A phenylalanine on a loop between helices marks this site on bacterial maltose O-acetyltransferase. Around it lie more aromatic side chains, along with lysines and an arginine. The binder is a helical minibinder of 94 residues.

Target sequence: MKSLLVVFFSFRNYLFQEWIMYIPFFFVRKFFLKRVLGQMDVRCFVAMGVDIRNGKNISLGEGSVINKKVLLDGRGGQIQLGKNVDIAQEVNIWTLSHDPHDDYYADKGGDVFIEDYVWIASRATILPRVRLGRGCVIAAGSVVTKDVPPMTIVAGVPARKIGQRGSQLKYTFNYQPWFR

Starting binder sequence: GELEALRRAARWLLEEARMRHRGDAEPEDLQKVQDPETVEAMEKYMEAGHPLGRAIIGIAFLVAISPRLSPEQVEQRAEALREAFEKAYEEESS

This is the structural model for those sequences.
Amino acid sequence: MKSLLVVFFSFRNYLFQEWIMYIPFFFVRKFFLKRVLGQMDVRCFVAMGVDIRNGKNISLGEGSVINKKVLLDGRGGQIQLGKNVDIAQEVNIWTLSHDPHDDYYADKGGDVFIEDYVWIASRATILPRVRLGRGCVIAAGSVVTKDVPPMTIVAGVPARKIGQRGSQLKYTFNYQPWFR
Amino acid sequence: GELEALRRAARWLLEEARMRHRGDAEPEDLQKVQDPETVEAMEKYMEAGHPLGRAIIGIAFLVAISPRLSPEQVEQRAEALREAFEKAYEEESS
């Protein structure tokens, strides 16, 4: 028999994920997000429908933008975003995995660190235990399995270096869109 | 001032709920709710747990679910929320 406490938390998570995250007013979503996330700095934006799992392990640095249908899965470790990070639509960030060689299907997850000014383009997948260095760019549809050095552009499945970023990173995000 | 900005925002959000809007509101219509002064006031009262802030949260929730409710259900809930907001407004402004 499940405890009433377990049932209560399950319903609360359902309400948050399926109802609150679809409220079209960011100031309301922000109010609830600040209570769900471990840290949410100023000028962040989180779009409707972002999937947040174990938000207490997730920290958003100032100015960071999380677009629609992004998954932030903090169940296996911390997800820490630096300043002015841009995560495009449908990006998946995983911290939970399992050891395929373990007789008992043991967890093998770990933290994901996304440093300042990182840009993750649409539909990329970031696997556990990855650090994305300052200002690096993850091309659309890429699967990142290993750390990415600062200012490096990577692409592919698995992602490999395809270039170097030339920006001086002189921007600051304050993305406050209507009705998203 | 601040309280009047909250009142205008609450009335606007209640009207959105009654229109049973599906998120296609004109950006211009939303600016009155989302101007920096009004947003700051709403956040202040919400963070404080003030009855005005709780009413604003309830109204925003009604907007989100109104497409799934009958017109009678929307009106009943909107009137209850309007009444709660106005009561809190009168107490705070006195």
């Amino acid at each position: 028999m499940k405890s009433l406490l377990v049932v209560f938390f399950s319903f609360r998570n359902y309400l948050f994920q399926e109802w609150i995250m679809y409220i079209p007013f960011f100031f309301v979503r922000k109010f609830f997000l600040k209570r769900v996330l471990g840290q949410m700095d100023v000028r962040c934006f989180v779009a409707m429908g972002v999937d947040i799992r174990n938000g207490k392990n997730i920290s958003l640095g100032e100015g960071s933008v999380i677009n629609k249908k992004v998954l932030l899965d903090g169940r296996g470790g911390q997800i820490q975003l630096g300043k002015n990070v841009d995560i495009a639509q449908e990006v998946n960030i995983w911290t939970l995995s399992h050891d395929p060689h373990d007789d008992y299907y043991a967890d093998k997850g770990g933290d994901v660190f996304i440093e300042d000014y990182v840009w993750i383009a649409s539909r990329a997948t970031i696997l556990p235990r990855v650090r994305l260095g300052r200002g690096c760019v993850i091309a659309a549809g890429s699967v990142v399995t290993k750390d990415v050095p600062p200012m490096t552009i990577v692409a592919g499945v698995p992602a490999r270096k395809i270039g170097q970023r030339g920006s001086q990173l002189k921007y600051t995000f304050n993305y406050q869109p209507w009705f998203r | 001032g601040e309280l009047e900005a909250l009142r205008r925002a609450a009335r606007w959000l209640l009207e959105e709920a009654r229109m049973r809007h599906r998120g296609d509101a004109e950006p211009e219509d939303l600016q009155k709710v989302q101007d920096p002064e009004t947003v700051e006031a709403m956040e202040k009262y919400m963070e404080a747990g003030h009855p005005l802030g709780r009413a604003i949260i309830g109204i925003a929730f009604l907007v989100a679910i109104s497409p799934r409710l009958s017109p009678e259900q929307v009106e009943q809930r909107a009137e209850a929320l309007r009444e709660a907001f106005e009561k809190a407004y009168e107490e705070e402004s006195s």

All structures here are computed predictions, and each outcome is calculated from the modelled interface rather than measured. Each design is made from, and compared with, the best one so far, called the working design. At first this is the starting binder.

## Design 1: M42K and E43R

Problem: On the binder's third helix, M42 rests against target F27, and E43 forms a salt bridge with target K30. What happens when M42K and E43R make both positions positive?

Solution: Predicted binding is greatly reduced, and the starting binder stays. The variant has no reliable placement on the target. A charge beside the F27 ring and repulsion from K30 are both plausible causes, but this pair of mutations cannot separate them.

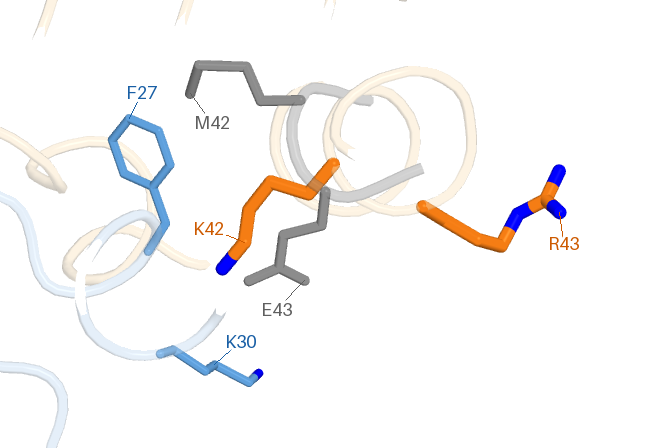
M42K and E43R laid onto the earlier design's pose, with old side chains in gray, new ones in orange, and target F27 and K30 in blue. In every panel, a dashed line is a polar contact in that particular model; the description keeps to bonds found in a majority of the models.

## Design 2: G23V and A60L

Problem: Binder G23 lies in a loop and makes no consistent contact with the target, while A60, on the fourth helix, touches target F25. How does the binder fare with the larger side chains of G23V and A60L?

Solution: The pair is predicted to be highly deleterious and is dropped. No dependable complex emerges. Leucine may crowd the target near F25, or the binder's loop may need the backbone freedom of glycine.

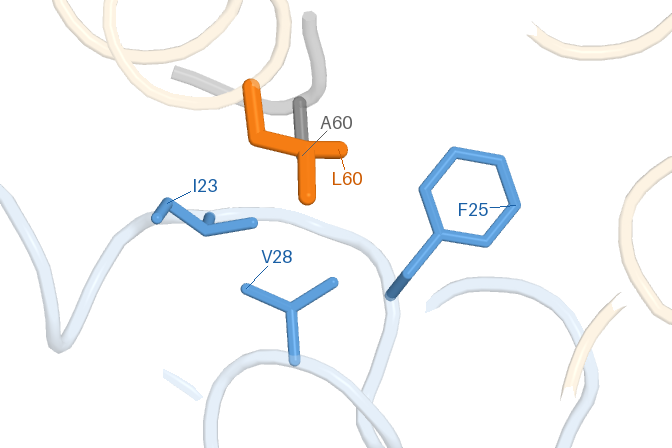
A60L, shown with target I23, F25 and V28.

## Design 3: L13M

Problem: L13, on the binder's first helix, lies against target F25. What comes of L13M, which exchanges one hydrophobic side chain for another of similar size?

Solution: Predicted binding is greatly improved, and L13M enters the working design. M13 still meets F25, and binder V39 now reaches target F27. Unbranched and flexible, methionine probably adapts to the ring better than leucine and lets the neighboring helices settle against the target.

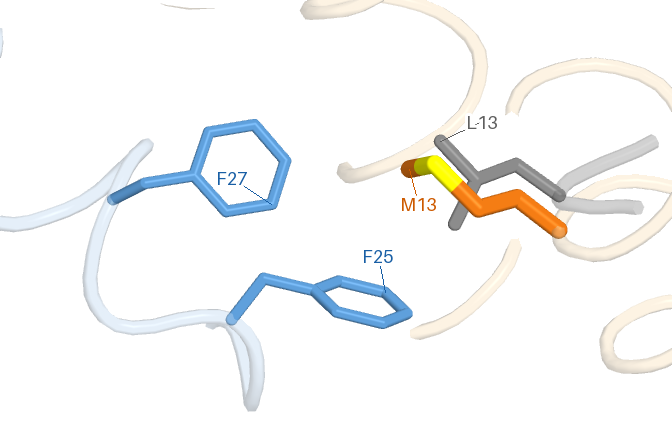
L13M, shown with target F25 and F27.

## Design 4: Q76R

Problem: Binder Q76 sits on the fifth helix, without any lasting target contact. Does the positive charge added by Q76R matter?

Solution: The mutation is predicted to be about neutral and is not carried forward. R76 also stays clear of the target, which probably explains why its charge makes so little difference.

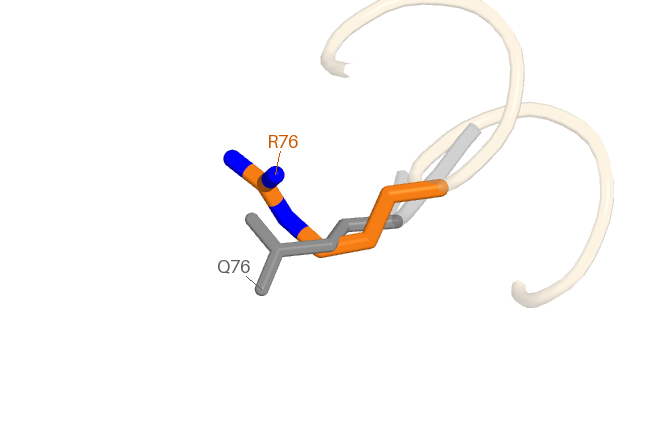
Q76R, with no target residue near enough to be drawn.

## Design 5: M42Y

Problem: Binder M42 contacts target F27. What is the effect of M42Y, which offers that phenylalanine an aromatic partner?

Solution: M42Y is computed to be unfavorable, so methionine stays. Y42 still touches F27, but binder V39 and E43 lose their contacts with that ring, and binder M46 parts from target V28. The bulky, rigid tyrosine seems to keep its own contact at the expense of the rest of the third helix.

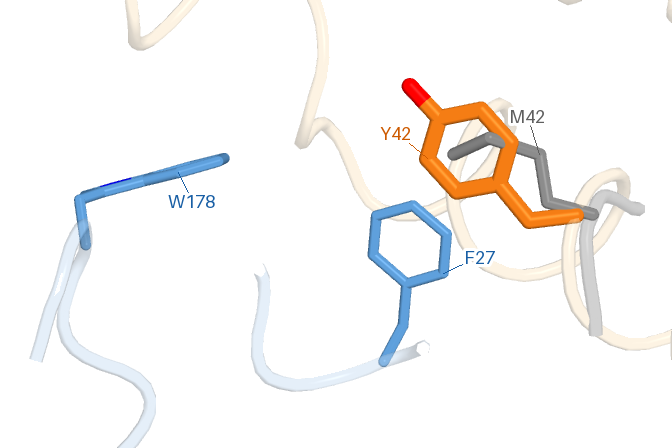
M42Y, shown with target F27 and W178.

## Design 6: M13L and M42V

Problem: In the working design, M13 meets target F25 and M42 meets target F27. What follows when M13L restores the original leucine and M42V brings in a shorter, branched side chain?

Solution: Together they are predicted to diminish binding sharply, and neither is kept. The model cannot place this binder with confidence. Design 3 suggests that giving up M13 is costly. Valine, which branches next to the backbone and suits helices poorly, may add to the cost, since it is the only difference from the starting binder.

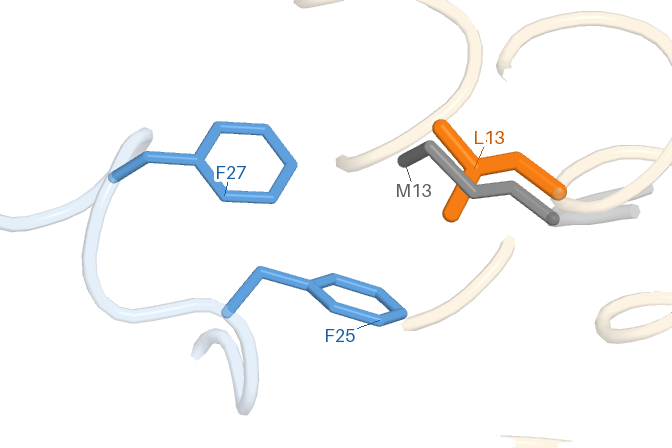
M13L, shown with target F25 and F27.

## Design 7: E43D

Problem: Binder E43 lies along target F27 and pairs its charge with target K30. E43D keeps the charge on a side chain one carbon shorter. How does the interface respond?

Solution: Predicted binding is much reduced, and glutamate is retained. D43 still forms the salt bridge with K30 but no longer touches F27. Elsewhere, binder V39, M46 and I65 lose contact with target F27, V28 and W19, respectively. Charge alone appears insufficient: glutamate's length may let it reach the lysine without shifting the binder.

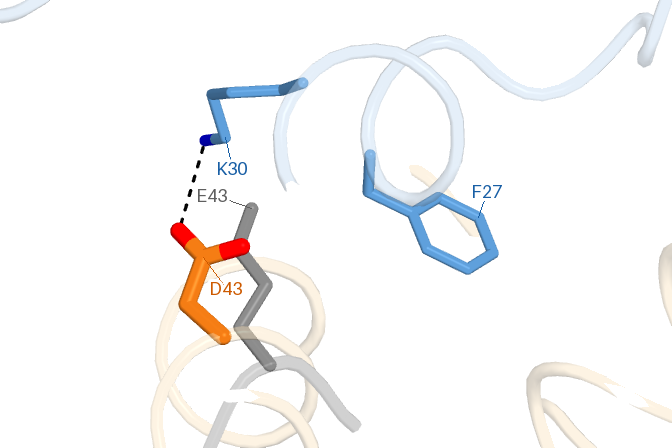
E43D, shown with target F27 and K30.

## Design 8: I57K

Problem: On the binder's fourth helix, I57 nestles against target F31 and F32. What does I57K, with its long chain and charged tip, do here?

Solution: It is predicted to be very harmful, and I57 remains. No trustworthy bound arrangement is found. The likely reason is that lysine would have to shed water to lie in this hydrophobic patch, on a target helix that already carries positive charge.

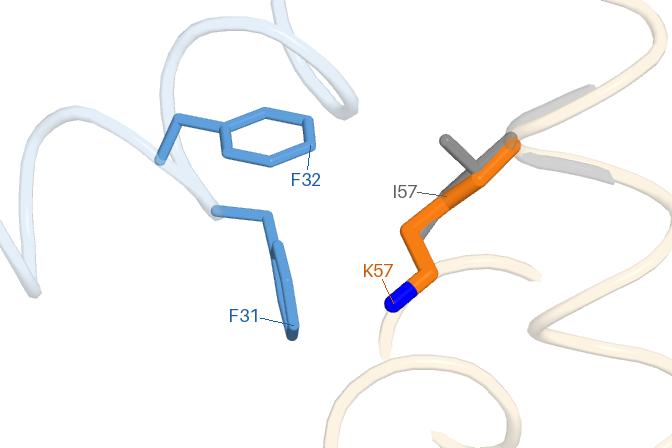
I57K, shown with target F31 and F32.

## Design 9: E47W

Problem: E47, on the third helix of the working design, touches target F31 and forms a salt bridge with target R35. How does the large aromatic ring of E47W compare?

Solution: The exchange is computed to be strongly unfavorable and is set aside. W47 lies against target F31 and K34, and binder H21 gains a contact with target P24, but the salt bridge with R35 is gone. The added packing apparently cannot replace a negative charge facing this basic part of the target.

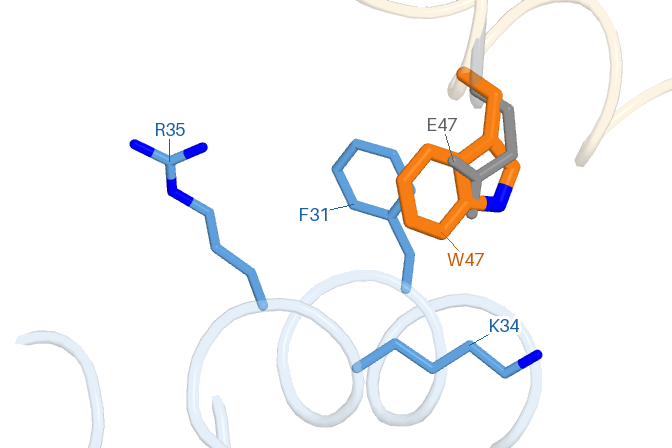
E47W, shown with target F31, K34 and R35.

## Design 10: E47L

Problem: E47L replaces the same binder glutamate, the partner of target F31 and R35, with a medium-sized hydrophobic residue that favors helices. What is the result?

Solution: Predicted binding is reduced by a wide margin, so E47 stays. This time the binder's position is too uncertain for contacts to be read. Leucine and tryptophan differ greatly in shape, yet both remove the acid, which points to the lost charge pairing as the shared cause.

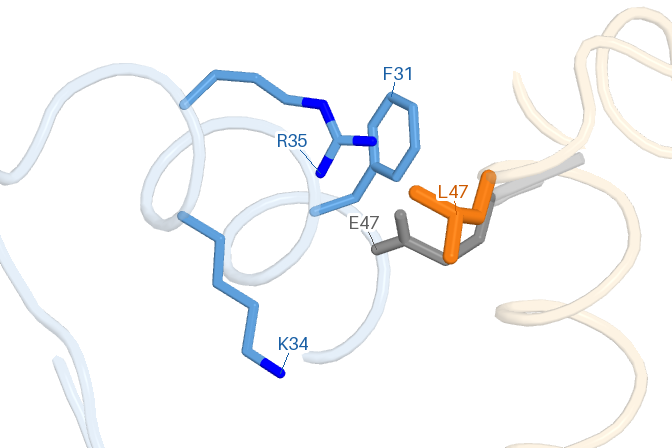
E47L, shown with target F31, K34 and R35.

## Design 11: V63M

Problem: V63, on the binder's fourth helix, is another neighbor of target F25. What happens when V63M lengthens it?

Solution: V63M is predicted to diminish binding severely, and valine is kept. M63 still touches F25, and binder Q34 gains a contact with the same ring, so the contacts do not explain the loss. One possibility is that the space beside F25 fits a compact side chain and holds a longer one only with strain.

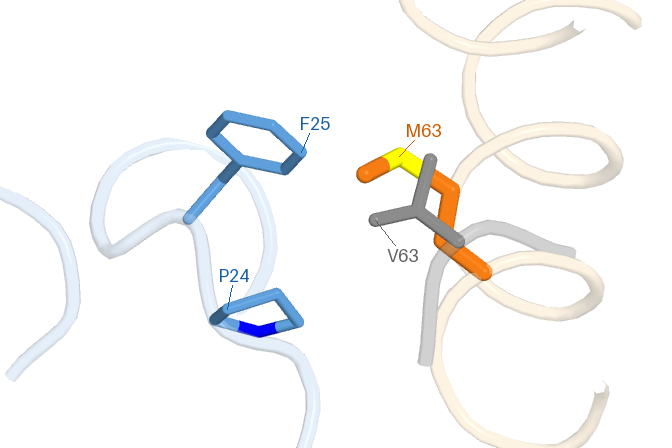
V63M, shown with target P24 and F25.

## Design 12: G23A and A60L

Problem: In the working design, loop residue G23 only grazes target F179, and A60 sits against target V28. How do G23A and A60L perform together?

Solution: The combination is predicted to be very harmful and is discarded. As in design 2, no convincing bound position appears. A60L is common to both, making crowding at position 60 a reasonable suspect. However, both also remove the loop glycine, so neither mutation can be singled out.

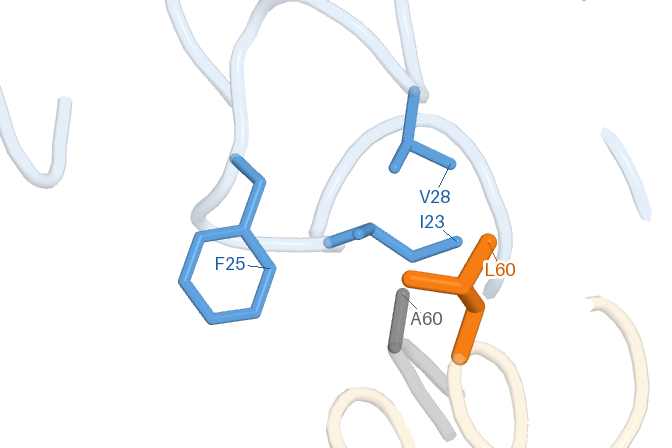
A60L in this design, shown with target I23, F25 and V28.

## Design 13: E43Q

Problem: Binder E43 has both a contact with target F27 and a salt bridge with target K30. What does E43Q do by keeping the length and removing the charge?

Solution: The computed effect is strongly unfavorable, and E43 again remains. Q43 merely brushes F27 and K30, with no salt bridge. Taken with E43D, this suggests that the position needs negative charge and sufficient reach together.

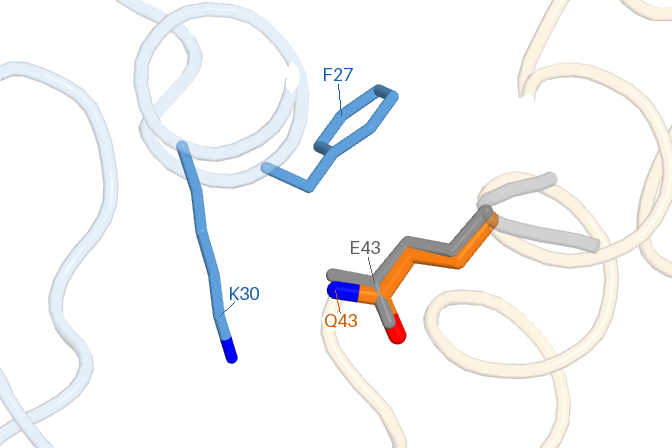
E43Q, shown with target F27 and K30.

## Design 14: M42A

Problem: Binder M42 leans on target F27. What happens when M42A trims it to a methyl group?

Solution: M42A is predicted to be beneficial and joins L13M in the working design. A42 still contacts F27, although binder E43 no longer does. The contacts alone do not account for the gain. Alanine is small and strongly favors helices, so it may seat the third helix more comfortably than methionine, without the bulk of tyrosine, the branching of valine or the charge of lysine.

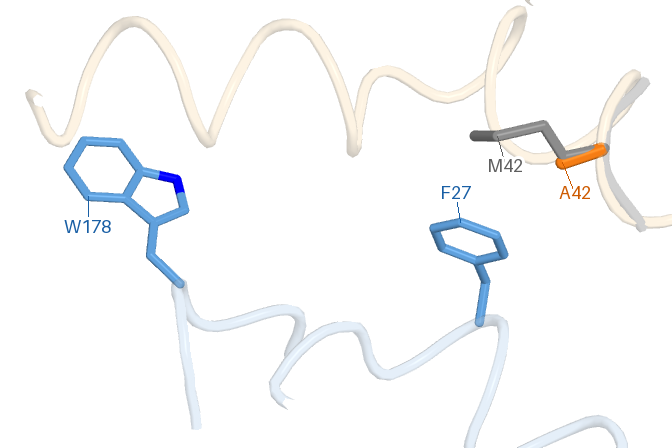
M42A, shown with target F27 and W178.

## Design 15: E16L and L30Y

Problem: E16, on the binder's first helix, has no regular partner on the target, while L30, on the second, touches target F25 and F179. What do E16L and L30Y do in combination?

Solution: They are predicted to boost binding, and both are adopted. L16 now reaches F25, and Y30 spans target P24, F25 and F179. Binder E28 also gains a contact with target W178, and binder A60 with F25. A more complete hydrophobic enclosure of F25 is a likely reason, though neither mutation is tested alone.

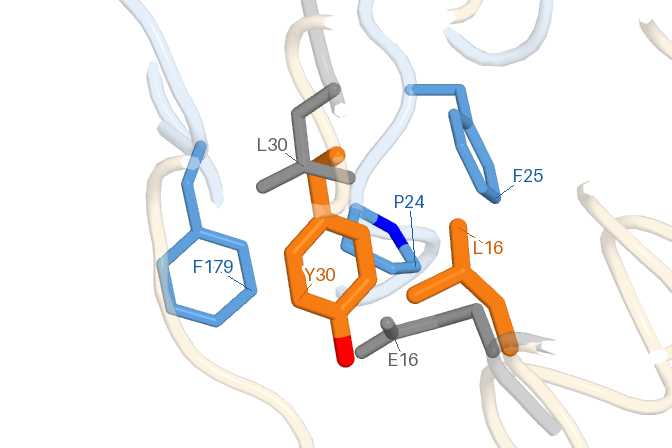
L30Y and E16L, shown with target P24, F25 and F179.

## The resulting binder

The best design overall carries L13M, E16L, L30Y and M42A. Its predicted binding is greatly improved over the start, and its interface is modelled with confidence.

Final binder sequence: GELEALRRAARWMLELARMRHRGDAEPEDYQKVQDPETVEAAEKYMEAGHPLGRAIIGIAFLVAISPRLSPEQVEQRAEALREAFEKAYEEESS

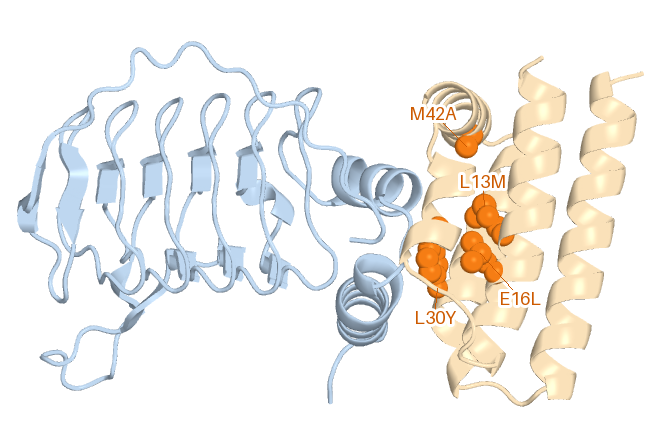
The whole final complex, with the target in pale blue, the binder in pale orange and the side chains that differ from the start as orange spheres.

## What this target wants

The predictions favor a fitted hydrophobic pocket around target F25, formed by binder M13, L16, Y30, V33, A60 and V63. Shape matters at each position: methionine is preferred to leucine at 13, but valine to methionine at 63. L16 and Y30 are supported as a pair.

Target F27 is met by binder Q34, V39, A42, M46 and I56, with small alanine the best residue tried at 42. Target F31 and F32 favor a hydrophobic partner at binder position 57. Beside this aromatic surface, the predictions call for glutamates at binder positions 43 and 47, the first pairing with target K30 and the second with K34 and R35. At the edges, binder F61 covers target L15, W19 and I20, and binder P27, E28 and Q31 line target W178 and F179, although no mutation tests these positions.

The predictions argue against removing either glutamate's charge, shortening E43, putting a bulky ring at 42, lengthening V63 or placing lysine at 57. They also disfavor making 42 and 43 positive together, and enlarging A60 while replacing G23.